# Substitutions in a minibinder against cytochrome-b5 reductase

A leucine in a surface loop marked the site on the target, cytochrome-b5 reductase from Streptophytina, where a 72-residue helical minibinder first rested. Every structure and effect reported here was computed, not measured.

Target sequence, possibly a single domain: MRLSLMQGRFKYQPGQVRAFGMIAGGSGITPMFQVTRAILENPNDNTKVHLIYANVTYDDILLLEELDNMAKNYPDRFKIYYVLNQPPEVWDGGVGFVSKEMIQAHCPAPAADIQVLRCGPPPMNKAMSANLDDLGYTKEMQFQF

Starting binder: MPESYEGLSLEEILELAKEAAKAGDNKLRARFLKALFKELNRAIKAGELSEEEAQYYVEQYKEIYHGALFNQ

That leucine was target L62, and binder F37 in helix 2 packed against it. Each variant carried one binder substitution, made on the best design so far and compared with it.

## K62N

Binder K62, in helix 3, had no steady contact with the target. The prediction was that K62N would leave the binder about equally potent. The pose shifted and the asparagine hydrogen-bonded to target S27, apparently for no net benefit. The starting design was retained.

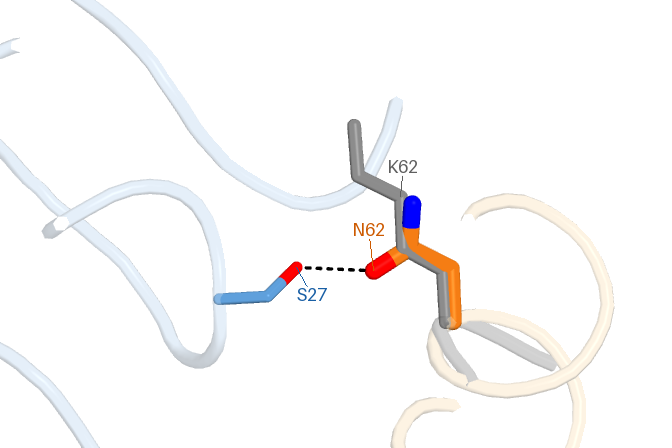
K62N near target S27, with the old binder laid onto the new pose, the old side chain gray, the new one orange and target residues blue. Here and below, any dashes link polar atoms that lie close in one sampled model; the discussion ignores those that don't recur across predictions.

## A68D

Binder A68 lay in a loop, without a lasting target contact. The A68D variant was predicted to gain a great deal of affinity and became the best design so far. The aspartate made no steady contact either, but the pose shifted: binder L40 and I44 now packed on target L62, and binder N41 on target L63. This added packing probably accounted for the gain, though the contacts did not explain how the aspartate brought it about.

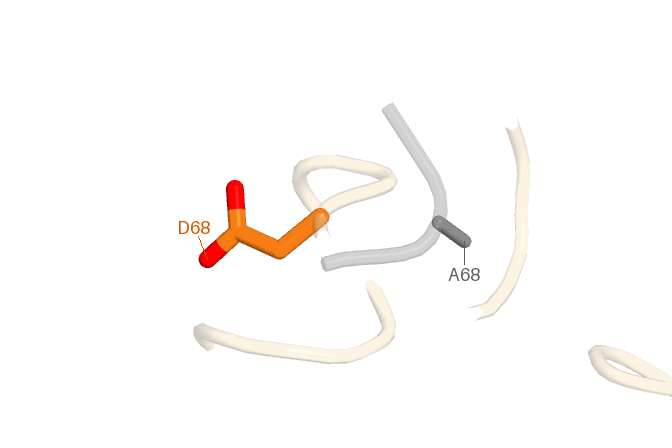
A68D, with no target residue close enough to be drawn.

## L40F

Binder L40, in helix 2, rested against target L62. In the L40F variant, predicted recognition of the target was far poorer. No reliable pose emerged, so the new contacts were unknown. A rigid aromatic ring may have fitted badly where leucine had met leucine.

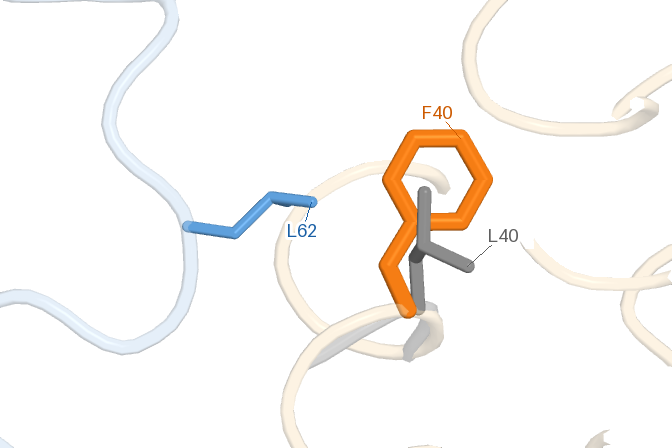
L40F beside target L62.

## N41V

Binder N41, in helix 2, packed on target L63 and hydrogen-bonded to its backbone. Computed binding for N41V was far worse than that of the best design so far, and the binder could not be placed with confidence. A valine side chain cannot form hydrogen bonds and suits helices poorly, and either could have mattered.

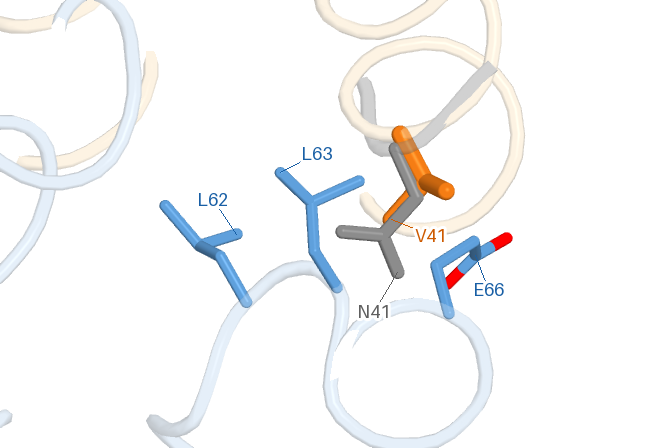
N41V with target L62, L63 and E66.

## A54G

Binder A54, in helix 3, only grazed target S27 and T30. What A54G did to modelled binding was weaken it greatly. The glycine still brushed target S27 but no longer T30. That small change hardly explained the loss; glycine's flexibility may have loosened the helix.

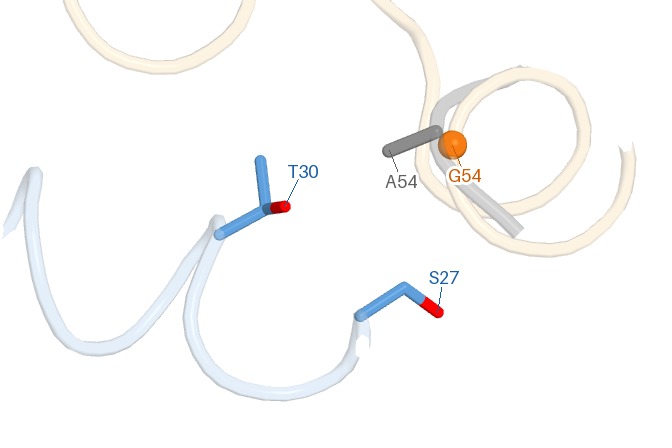
A54G near target S27 and T30.

## L40V

Binder L40, still packed on target L62, was next changed to valine. By prediction, L40V rendered the binder far less potent, and its placement was uncertain. Since a larger and a smaller hydrophobic residue had both fared badly, this position seemed to need the particular reach and shape of leucine.

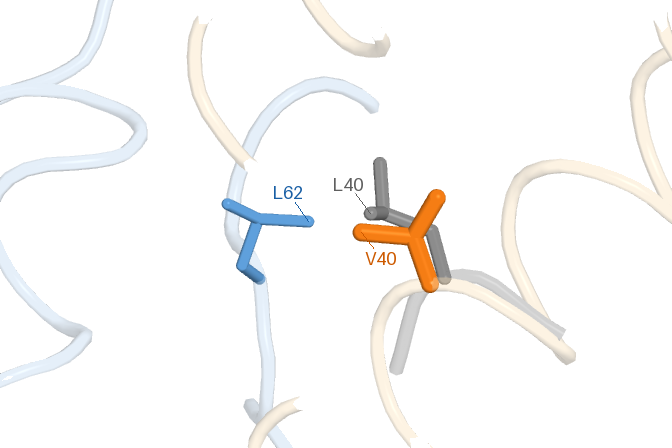
L40V near target L62, with the variant laid onto the earlier design's pose.

## Q55R

Binder Q55, in helix 3, made only glancing contact with target S27. The Q55R variant was expected to gain affinity and was carried forward alongside A68D. The arginine touched target S27 just as lightly, but binder E51 now packed on target T30. The benefit looked indirect: one turn from binder E51, arginine might have steadied the helix through charge attraction.

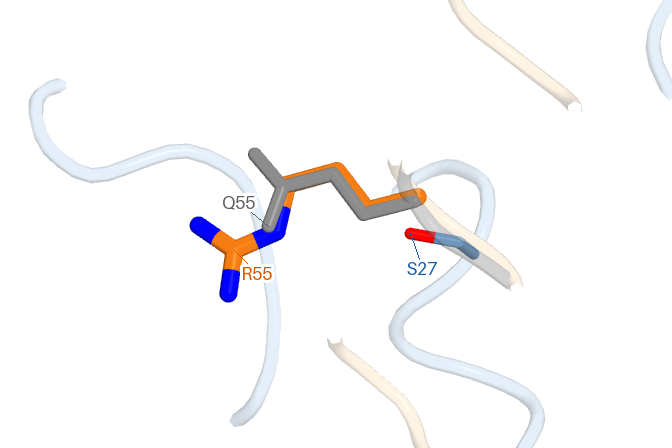
Q55R beside target S27.

## K45R

Binder K45, in helix 2, packed on target F33 and E66, and its backbone hydrogen-bonded to target R37. In the K45R variant, modelled recognition was intact, neither clearly better nor poorer. Arginine kept all these contacts, suggesting that either long, positive side chain suited this aromatic and acidic patch. Lysine stayed.

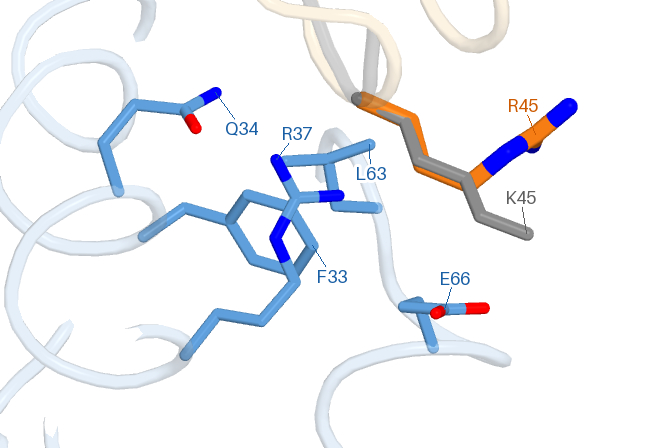
K45R with target F33, Q34, R37, L63 and E66.

## Y61F

Binder Y61, in helix 3, lay in slight contact with target D59 and D60. Predicted affinity for Y61F fell far below that of the best design so far, with no trustworthy pose. Only a hydroxyl had been removed. It may have suited these acidic surroundings, but the faint contacts did not account for so large an effect.

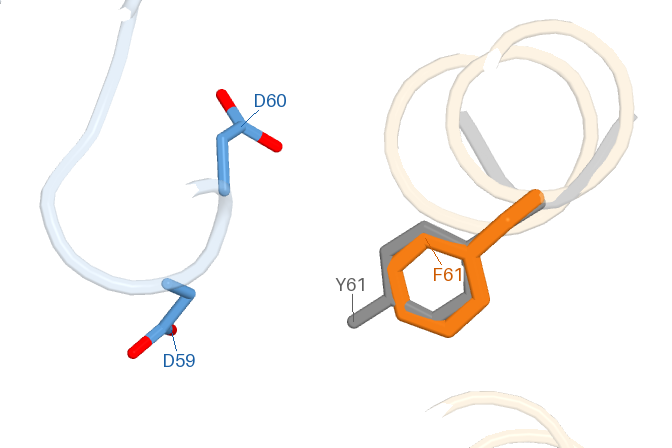
Y61F near target D59 and D60, with the variant laid onto the earlier design's pose.

## Y65R

Binder Y65, in helix 3, hydrogen-bonded to target D59. The computed effect of Y65R was to weaken binding sharply. The binder took a different pose, in which the arginine formed a salt bridge with the target's D68. The tyrosine had probably helped hold the earlier arrangement, and a new charge pair did not compensate.

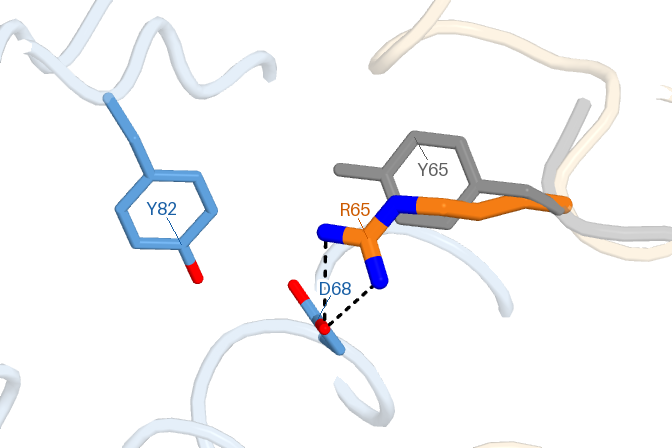
Y65R with target D68 and Y82, the old binder laid onto the new pose.

## E51K

Binder E51, in helix 3, hydrogen-bonded to target S27 and packed on target S27, G28, T30, P31 and C119. The models suggested that E51K would make the binder far less potent. In a shifted pose, the lysine kept only target C119 from that set, while packing on target F145 and hydrogen-bonding to its backbone. Target S27 to P31 lay in a helix, near its start, where a negative charge is generally favorable, so reversing the charge plausibly dislodged this anchor.

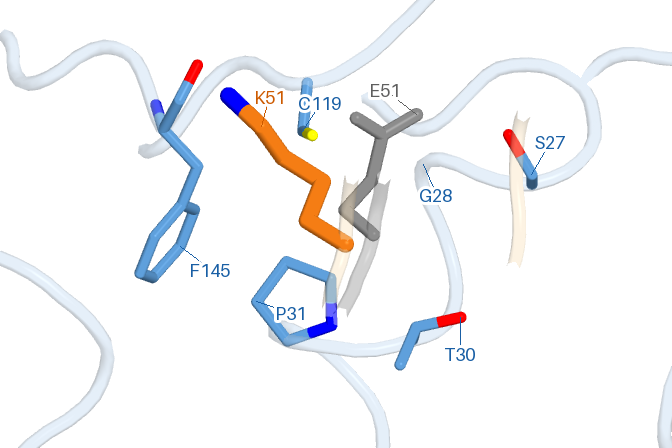
E51K with target S27, G28, T30, P31, C119 and F145.

## R55H

Binder R55 just brushed target S27. The R55H variant was predicted to lose affinity, so arginine stayed. Histidine kept the light contact, but binder L40 stopped packing on target L62, as did binder K62 on target D60. Glutamine, arginine and histidine all touched the target similarly, so arginine's advantage probably lay in how the rest of the binder was seated.

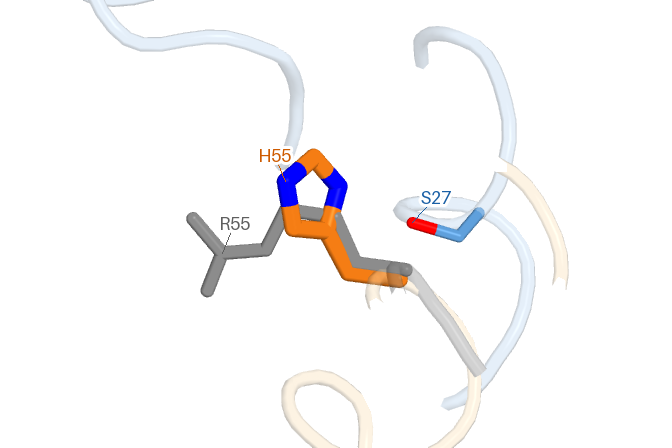
R55H beside target S27.

## F37W

Binder F37, in helix 2, by now packed on both target D60 and L62. In the F37W variant, predicted recognition was better, and it became the best design so far, retaining A68D and Q55R. Tryptophan packed on the same residues. Binder K45 gained a salt bridge with target E66, while binder K62 stopped packing on target D60. The broader ring may have covered the loop more fully and settled helix 2 into place.

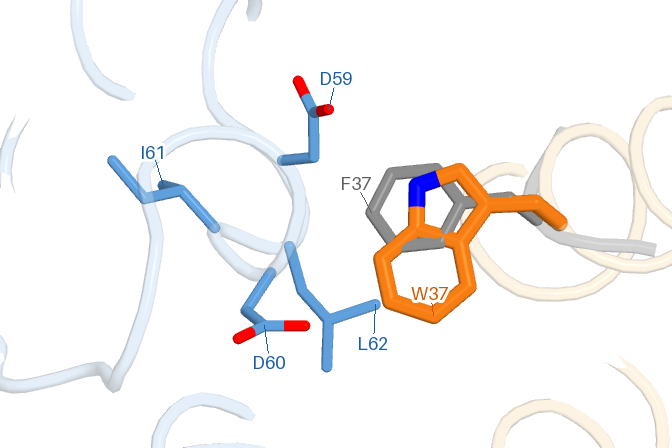
F37W with target D59, D60, I61 and L62.

## V58F

Binder V58, in helix 3, lightly touched target S27 and L62. Computed binding for V58F was about equal to that of the best design so far. The phenylalanine packed on target G26, S27, D60 and L62, and binder W37 reached target I61, but binder E51 lost its packing on target S27. These changes may have cancelled out, and valine was kept.

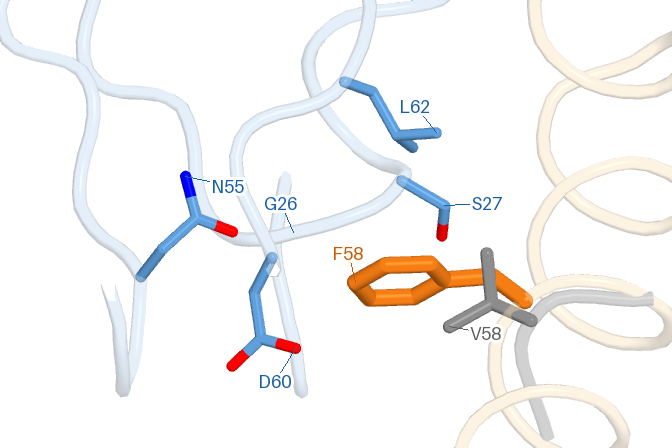
V58F with target G26, S27, N55, D60 and L62.

## I44S

Binder I44, in helix 2, packed on target T30, L62 and L63, with its backbone hydrogen-bonded to target Q34. What I44S did to predicted binding was weaken it severely. Serine kept the backbone bond and the contact with target L63, but lost target T30 and L62. The pose shifted, and binder E51 lost its hydrogen bond and packing with target S27, where binder V58 now packed. A small polar side chain probably could not fill the space between the target's helix and loop.

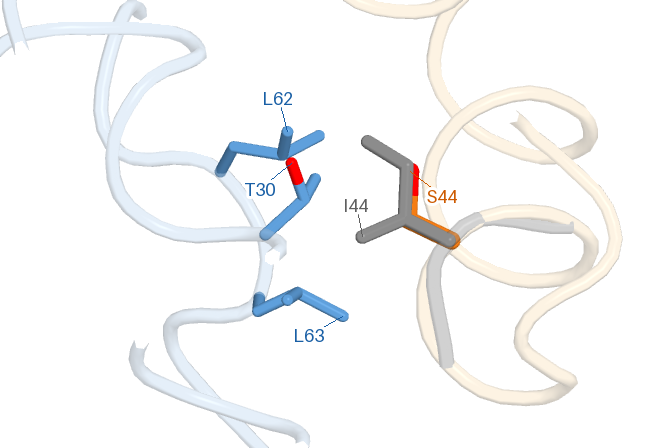
I44S with target T30, L62 and L63.

## A46G

Binder A46, in helix 2, had no persistent target contact. The A46G variant was expected to keep roughly the affinity of the best design so far. Glycine made no steady contact either, and seemed easier to tolerate here than at position 54, which faced the target. The substitution was not adopted.

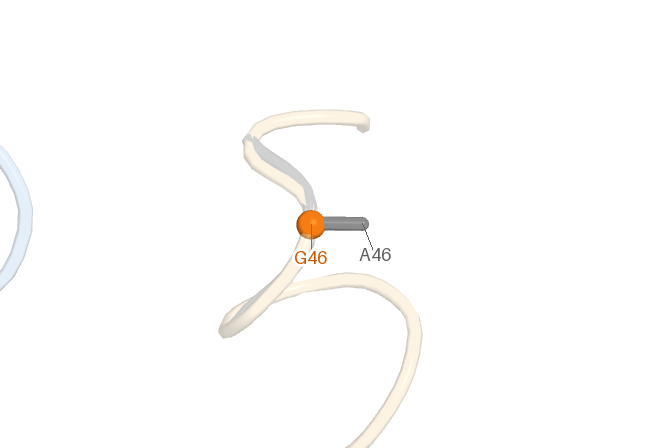
A46G, with no target residue near enough to be shown.

## The final design and what the target wants

The best design overall combined A68D, Q55R and F37W. Its predicted binding was far better than that of the starting design, and its interface was modelled with confidence.

Final binder: MPESYEGLSLEEILELAKEAAKAGDNKLRARFLKALWKELNRAIKAGELSEEEARYYVEQYKEIYHGDLFNQ

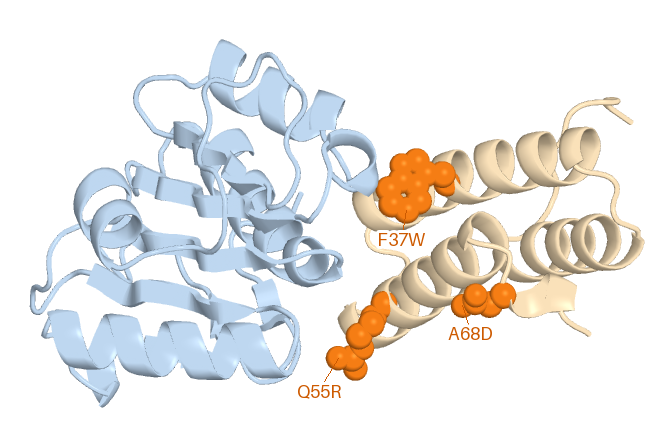
The whole final complex, with the target pale blue, the binder pale orange and side chains that differ from the start as orange spheres.

The predictions favored a close hydrophobic fit from binder helix 2 against the target loop bearing L62 and L63: tryptophan at binder position 37, leucine at 40 and isoleucine at 44, with asparagine at 41 bonding to the loop's backbone. A long positive side chain at binder position 45 suited target F33 and E66.

In binder helix 3, they favored glutamate at 51 against target S27, G28 and P31, and tyrosines at 61 and 65 near target D59. Binder K62 ended in a salt bridge with target D60, though its value in that pose was not tested. Arginine at binder position 55 and aspartate at 68 appeared to help indirectly.

The changes to avoid in the binder, by these predictions, were resizing L40, removing the side-chain hydrogen bond of N41, making I44 small and polar, reversing the charge of E51, putting glycine at 54 or histidine at 55, and replacing Y61 with phenylalanine or Y65 with arginine. Extra contacts alone, as in V58F, did not ensure a predicted gain.